# Reshaping a nanobody against POP5

The target is ribonuclease P/MRP protein subunit POP5 from Mucoromycota.

Target sequence: MVRLKNRWLLFEFIFDDTPDKFHLSTSSSYSSLSQKFEALSTRDVYSVIKDSIQLNFGDYGVGCIAASISVKYFSPFTNIGVLRVSRDHYHIVWGAMTFISQIKTRSCLIRVLHLGGTIKQCQLSAINYDRDQILLLRRQAELRGDTKSVNVDELFEQSKNQIMAMEQ

Starting nanobody, numbered sequentially rather than by an antibody scheme: QVKLEESGGGLVQAGRSLRLSCAASEHTLVIFLMGWFRQAPGKERESVAVINLITGSTSYADSVKGRFTISRDNAKKTLYLQMNSLKPEDTAVYYCAAIEYSPDGKPSWGQGTQVTVSS

This is the structural model for those sequences.
């Protein structure tokens, strides 16, 4: 029996327009608030990664990862995501992520935060990074004098529950 | 799923003000984005104003900047749109929308409230 060996990538989308700067512009292709009023999903993340693999590594690259890649988590609040891919081909996915500069008309880049062999290590890392991002937002709100903007505990519990619900 | 109920619409003279309200209820997940949208007869629905409930950031359509203000009740998930210096062009059905924190990320919509601005 052959064991499937996987790698778990924890990653972050970083946007040019920070999470607290939702600009409207006069251009219909850039400025539709309706387009910005859409939360990114795991399907959106998978799609942009697959398209980048196709563009940069061709049908061969897509063939290498098609059976093993799965985007398991994405937070539209913290922009942190988790994906699983085969040990033998994870560098195709990481490489393709480096070339991504846009998702759903928003300029971005992707930073890989953790690479590991087990879902448990990745879940613990994801919880810690999500917690850190949520606490940073609270601290920034406190510095602005905006102490009532967010229930941090509720948001953290929701994040933790979604991360722990991941399945291999 | 969140339920959204708009109120405060009506008939108003140009140059006057109106405040819309949107009450959110029955949600089991954190709401992280809310917004106001409008649709005039024969036109596509357009965004008017959006607020990020986590960061407090607001964004406005160019056509309403300086005249409209989006805000929320600090204690409740009630969203407001203060509409000042109303113009006949602001006549539309106004919709409240919300996005709960979930993997699917789809907005929930209210039923809409009519705003009519007369000359």
């Amino acid at each position: 029996m052959v064991r499937l060996k996987n790698r778990w990538l924890l990653f972050e989308f970083i946007f040019d327009d920070t999470p607290d700067k939702f600009h409207l512009s006069t251009s219909s292709s850039y400025s539709s608030l309706s387009q910005k009023f859409e939360a990114l999903s795991t399907r959106d993340v998978y799609s942009v990664i697959k398209d980048s693999i196709q563009l940069n590594f061709g049908d061969y690259g897509v063939g290498c990862i098609a059976a093993s890649i799965s985007v398991k988590y994405f937070s539209p609040f913290t922009n942190i995501g988790v994906l699983r891919v085969s040990r033998d081909h994870y560098h195709i996915v990481w490489g393709a992520m480096t070339f991504i500069s846009q998702i759903k008309t928003r300029s971005c880049l992707i930073r890989v935060l953790h690479l590991g062999g087990t879902i448990k290590q990745c879940q613990l890392s994801a919880i810690n990074y999500d917690r850190d991002q949520i606490l940073l937002l609270r601290r920034q709100a406190e510095l602005r004098g905006d102490t009532k903007s967010v229930n941090v505990d509720e948001l953290f519990e929701q994040s933790k529950n979604q991360i722990m619900a991941m399945e291999q | 799923q969140v339920k959204l109920e708009e109120s405060g619409g009506g008939l108003v003279q140009a140059g006057r003000s109106l405040r819309l309200s949107c009450a959110a209820s029955e949600h089991t997940l954190v709401i992280f984005l809310m917004g106001w949208f409008r649709q005039a007869p024969g036109k596509e629905r357009e965004s008017v104003a959006v607020i990020n409930l986590i960061t407090g950031s607001t964004s406005y359509a160019d056509s309403v900047k300086g005249r409209f203000t989006i805000s929320r009740d600090n204690a409740k998930k009630t969203l407001y749109l203060q509409m000042n210096s109303l113009k006949p062009e602001d006549t539309a059905v106004y919709y409240c929308a919300a996005i709960e924190y979930s993997p699917d990320g789809k907005p929930s919509w209210g039923q809409g409230t009519q705003v009519t601005v007369s000359s």

All structures and changes in binding described here are computed predictions, untested by experiment.

## Across the binding loops

The first trial, Thr55→Arg + Pro107→Lys, is predicted to improve binding greatly. In CDR2, Arg55 keeps a backbone hydrogen bond to target Arg144 and also reaches target Leu137. In CDR3, Lys107 lies against target Phe37, as proline did. The nanobody shifts, bringing its Leu33, Val50 and Asn52 against target Gln35. Neither swap can take the credit alone, and both carry forward.

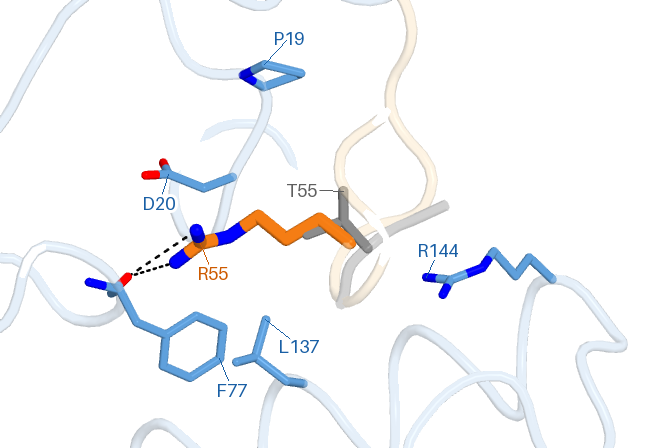
Thr55→Arg, with the old side chain gray, the new one orange, and target residues including Leu137 and Arg144 blue. Here and below, any dashes link polar atoms that lie close in one sampled model; only those that persist from model to model count as bonds in the text.

Gly35→Tyr + Tyr101→Arg is predicted to impair binding severely. Binder Tyr101 had hydrogen-bonded to target Ser75 and rested against target Phe77 and Leu155, while binder Gly35 grazed target Phe37. The variant cannot be placed reliably, so crowding at 35 and an ill-suited charge at 101 remain guesses.

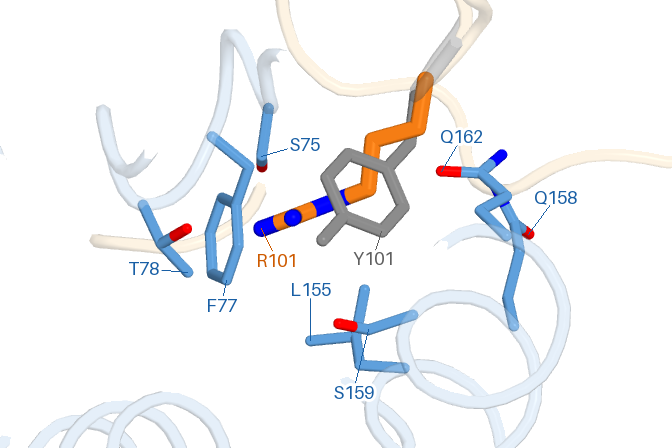
Tyr101→Arg laid onto the earlier pose, near target Ser75, Phe77 and Leu155.

With Leu29→Phe in CDR1, predicted binding is impaired. Both side chains meet target Gln158, so the ring finds no new partner. Elsewhere, binder Val50 leaves target Gln35 while binder Tyr101 gains contacts, a mixed picture with no clear cause.

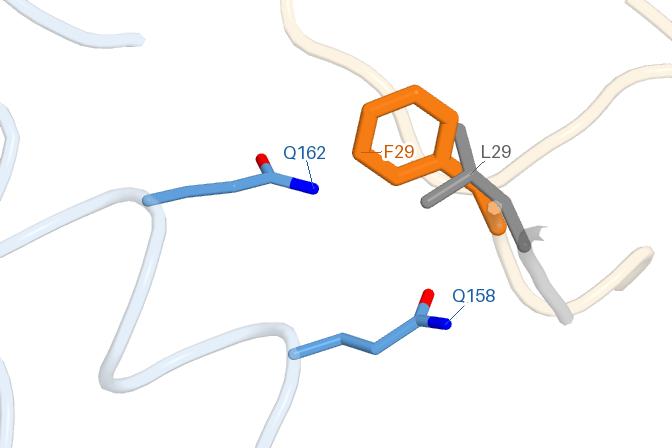
Leu29→Phe beside target Gln158 and Gln162.

## Around the target's Gln35 and Phe37 loop

Lys107→Ala is predicted to impair binding sharply. Alanine still touches target Phe37, but the pose moves and binder Leu33, Val50 and Asn52 come away from target Gln35. Lysine's long side chain may support an orientation that neither proline nor alanine holds.

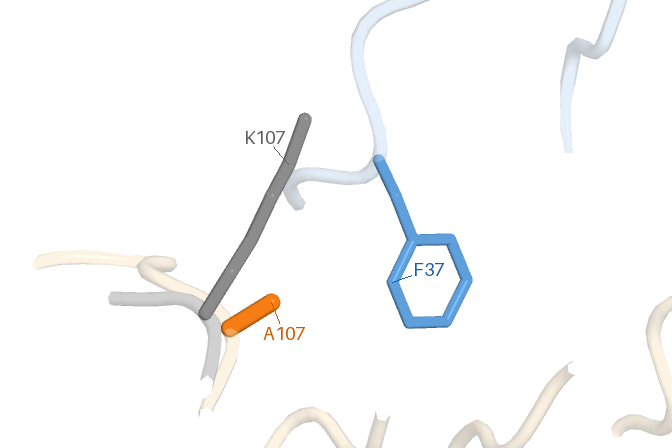
Lys107→Ala next to target Phe37.

The next trial, Ser59→Asn + Ala98→Lys, is expected to impair binding. Binder Ser59 had nestled against target Ser34 and hydrogen-bonded to the backbone of target Gln35, whereas asparagine only skims the loop. Binder position 98 stays marginal either way. The lost serine contacts are a plausible cause, though the swaps are not separated here.

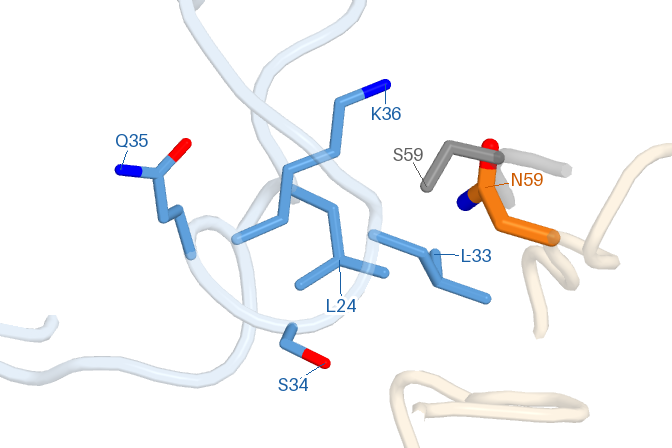
Ser59→Asn near target Leu33, Ser34, Gln35 and Lys36.

Ile99→Val, in CDR3, impairs binding in the prediction. Isoleucine spans target Phe37, Glu38 and Ala39, while valine, a carbon shorter, reaches only Phe37. That extra carbon seems to help cover the loop.

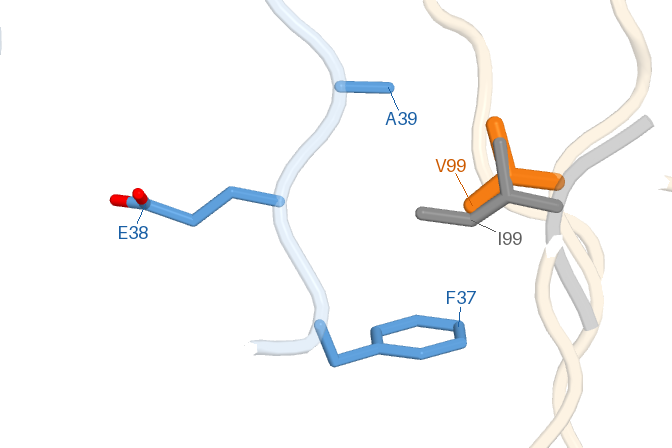
Ile99→Val beside target Phe37, Glu38 and Ala39.

At the same position, Ile99→Leu is predicted to impair binding. Leucine keeps target Phe37 and Glu38 but misses Ala39, and the packing around target Gln35 loosens. Since leucine and isoleucine are the same size, where the side chain branches probably matters too.

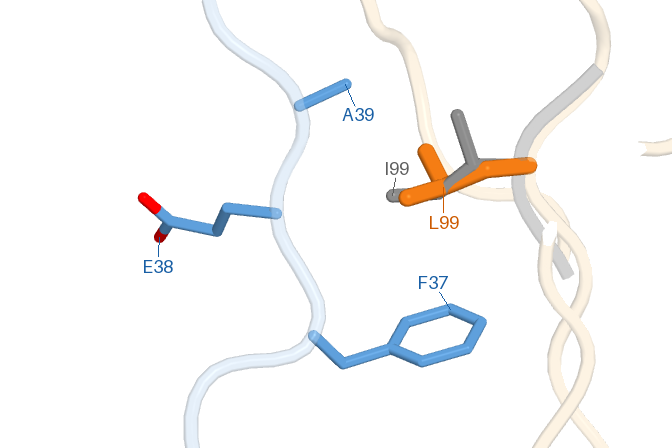
Ile99→Leu with target Phe37, Glu38 and Ala39.

Leu33→Asn + Val50→Ile leaves predicted binding essentially unchanged. Binder Asn33 adds a hydrogen bond to the backbone of target Phe37, and binder Ile50 trades target Gln35 for target Leu33. Binder Asn52 and Ser57 also lose their hold on Gln35. Gains and losses appear to cancel, and the pair is not kept.

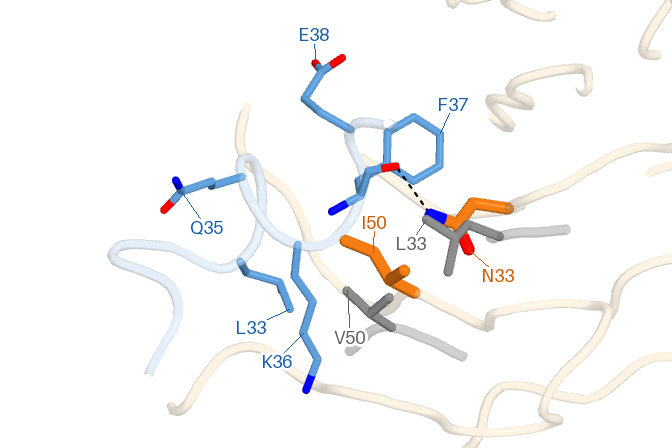
Leu33→Asn + Val50→Ile among target Leu33, Gln35 and Phe37.

Ser59→Ala is computed to impair binding. Alanine touches target Lys36, but it has no hydroxyl, and the hydrogen bond to the backbone of target Gln35 disappears. Together with the asparagine variant, this suggests the site wants a small hydrogen-bonding side chain.

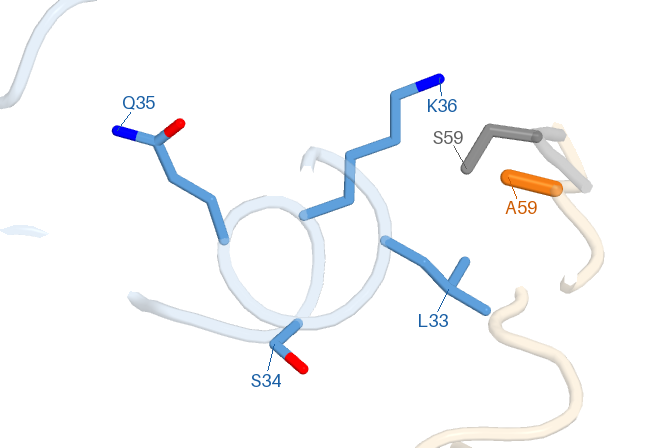
Ser59→Ala near target Ser34, Gln35 and Lys36.

For Gly35→Val + Thr58→Ala, the prediction is badly impaired binding. The original binder residues only brushed target Phe37 and Gln35, respectively, and no dependable pose emerges to explain the loss. Glycine may leave room that a side chain would block, but the swap at 58 could also contribute.

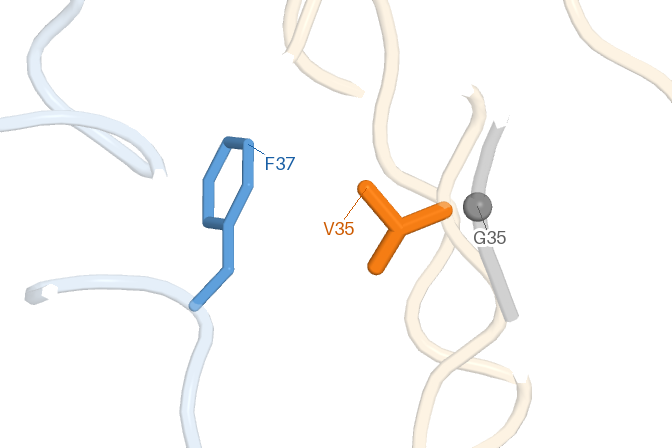
Gly35→Val beside target Phe37.

## CDR2 and the CDR3 edge

Asp104→Lys is predicted to impair binding. Aspartate had only a glancing contact with target Ser41, and lysine finds no lasting partner. Binder Leu33, Val50 and Asn52 slip off target Gln35, so the charge reversal may act indirectly.

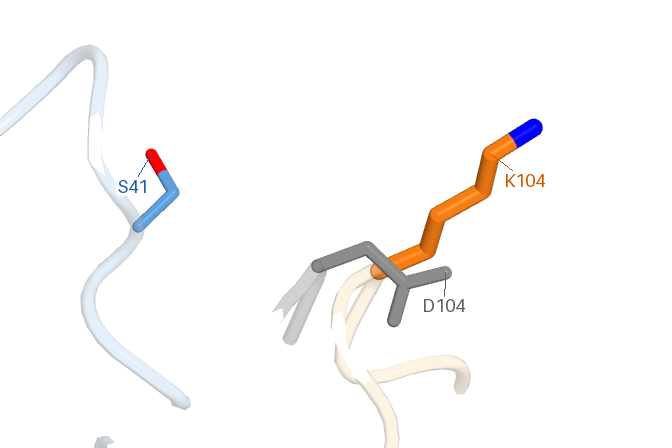
Asp104→Lys near target Ser41.

Val50→Arg + Arg55→Leu is expected to impair binding greatly. Arg50 gains a hydrogen bond to the backbone of target Gln35, but binder Leu33, Asn52 and Ser57 lose their contacts with that residue. Leu55 meets target Tyr30 and Leu137 while giving up the backbone bond to target Arg144. Either disruption could be responsible.

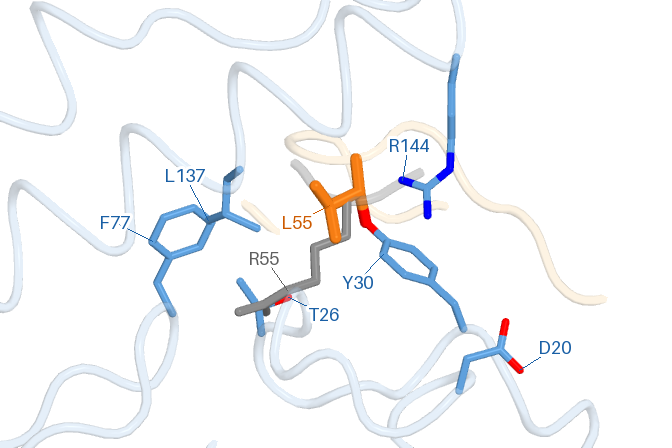
Arg55→Leu among target Tyr30, Leu137 and Arg144.

Gly105→Pro is predicted to improve binding. Glycine hardly reached target Ala39, whereas the proline ring settles against target Ala39, Leu40 and Ser41. Proline also restricts backbone motion, which may steady CDR3. It joins Arg55 and Lys107 in the best design so far.

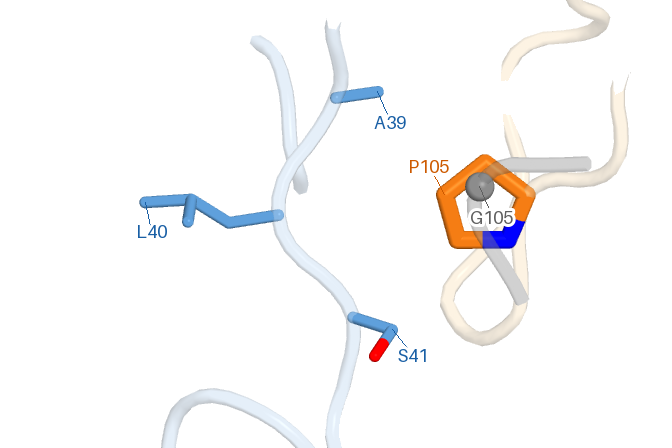
Gly105→Pro beside target Ala39, Leu40 and Ser41.

On this new background, Asp104→Trp impairs predicted binding. With Pro105 in place, binder Asp104 forms a salt bridge with target Arg43. Tryptophan forfeits it and merely grazes target Thr42, so bulk seems a poor substitute for paired charges.

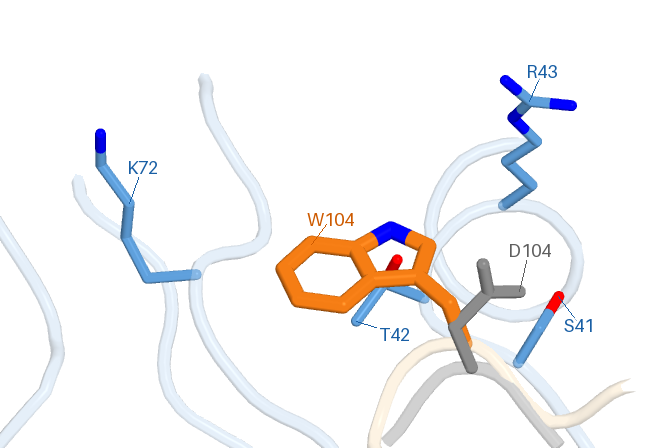
Asp104→Trp near target Thr42 and Arg43.

## The target's Phe77 and Phe37 patches

In CDR1, Phe32→Glu is predicted to impair binding severely. The binder's ring had lain against target Ala39, Pro76 and Phe77, all nonpolar. The variant has no trustworthy pose, but burying a charge on such a surface is likely to be costly.

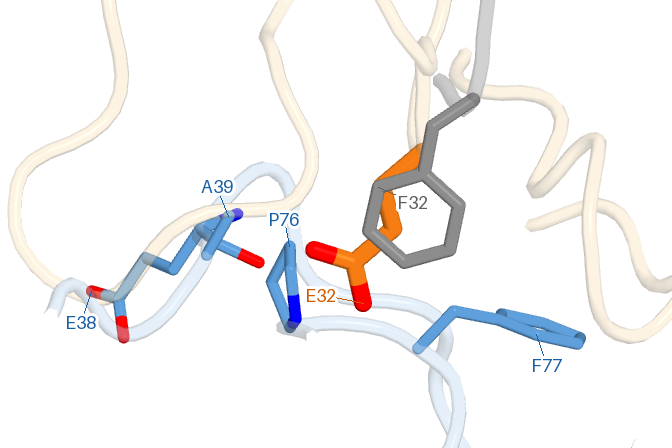
Phe32→Glu laid onto the earlier pose, near target Ala39, Pro76 and Phe77.

With Val50→Phe, modelled binding is impaired. The ring keeps target Gln35 and Phe37 and adds Lys36, yet binder Asn52 and Ser59 part from Gln35, at the cost of the serine's hydrogen bond. A large side chain here may push its neighbours off the loop.

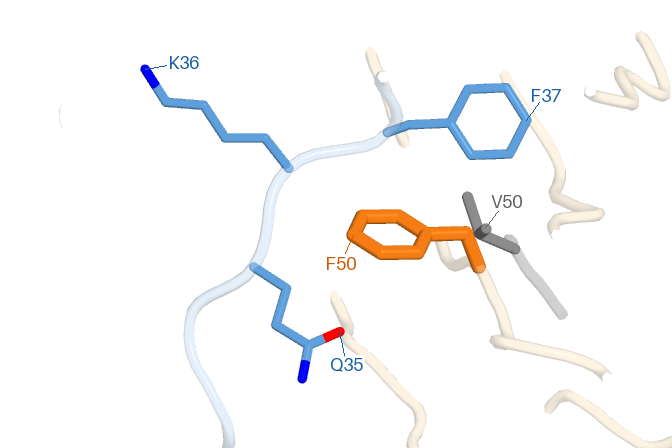
Val50→Phe against target Gln35, Lys36 and Phe37.

Tyr101→Leu is predicted to improve binding. Leucine stays against target Pro76 and Phe77, and its backbone still hydrogen-bonds to target Gln158 and Gln162. It gives up tyrosine's bond to target Ser75 and some packing, so the contacts alone do not explain the gain. A compact nonpolar side chain may simply fit more comfortably. The swap is kept.

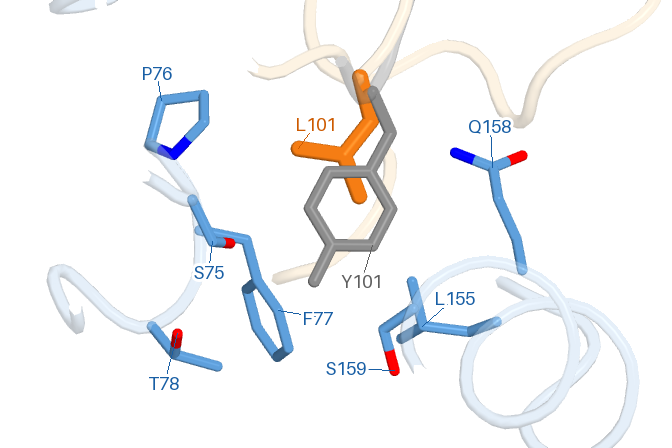
Tyr101→Leu among target Ser75, Pro76, Phe77 and Gln158.

Gly35→Phe + Asp104→Gln is computed to impair binding heavily. Neutral Gln104 exchanges the salt bridge to target Arg43 for a hydrogen bond to target Thr42, and binder Phe35 makes no stable contact. The nanobody shifts, and its Val50, Asn52 and Ser57 leave target Gln35. Both swaps may share the blame.

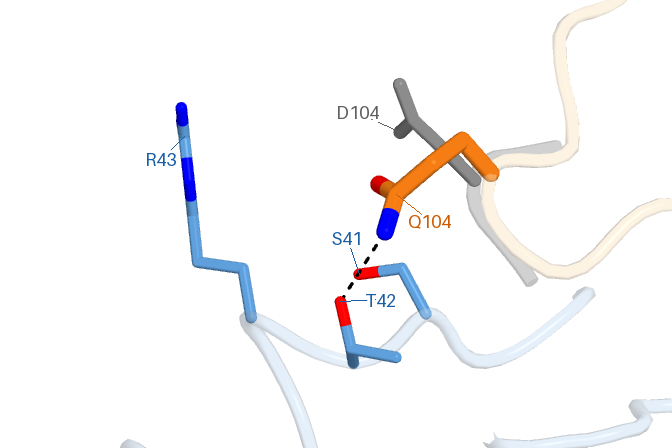
Asp104→Gln near target Ser41, Thr42 and Arg43.

## The whole interface

The best design overall carries Thr55→Arg + Tyr101→Leu + Gly105→Pro + Pro107→Lys. Its interface is modelled with confidence, and it is predicted to bind far better than the starting nanobody.

Final sequence: QVKLEESGGGLVQAGRSLRLSCAASEHTLVIFLMGWFRQAPGKERESVAVINLIRGSTSYADSVKGRFTISRDNAKKTLYLQMNSLKPEDTAVYYCAAIELSPDPKKSWGQGTQVTVSS

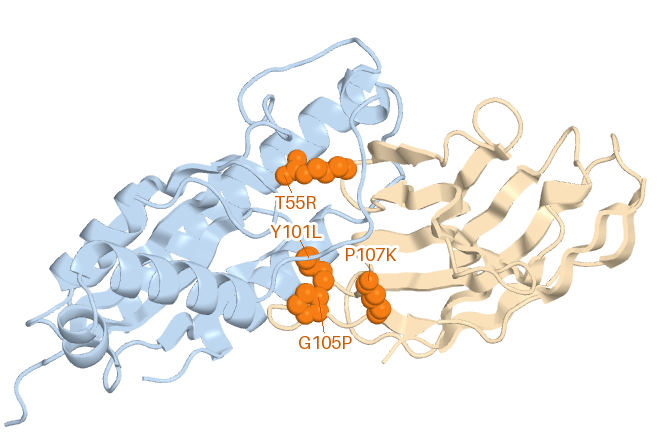
The final complex, with the target pale blue, the binder pale orange and the changed side chains as orange spheres.

The predictions favor a binder that closely follows the target loop from Ser34 to Ser41. That means a modest nonpolar side chain at binder position 50, serine's hydroxyl at 59, isoleucine's shape at 99, proline at 105 and a long lysine at 107, with binder Asn52 and Ser57 hydrogen-bonding to target Gln35.

Against target Pro76 and Phe77, they favor nonpolar binder residues, Phe32 and Leu101. A negative charge at binder 104 complements target Arg43. Binder Arg55 bonds to the backbone of target Phe77, though its benefit is never isolated.

They disfavor charge at binder 32, aromatic bulk at 29 or 50, and losing Asp104. Binder Gly35 is best left alone, although it is only ever changed alongside another swap. Throughout, a new contact tends not to pay when it loosens the binder's hold on target Gln35.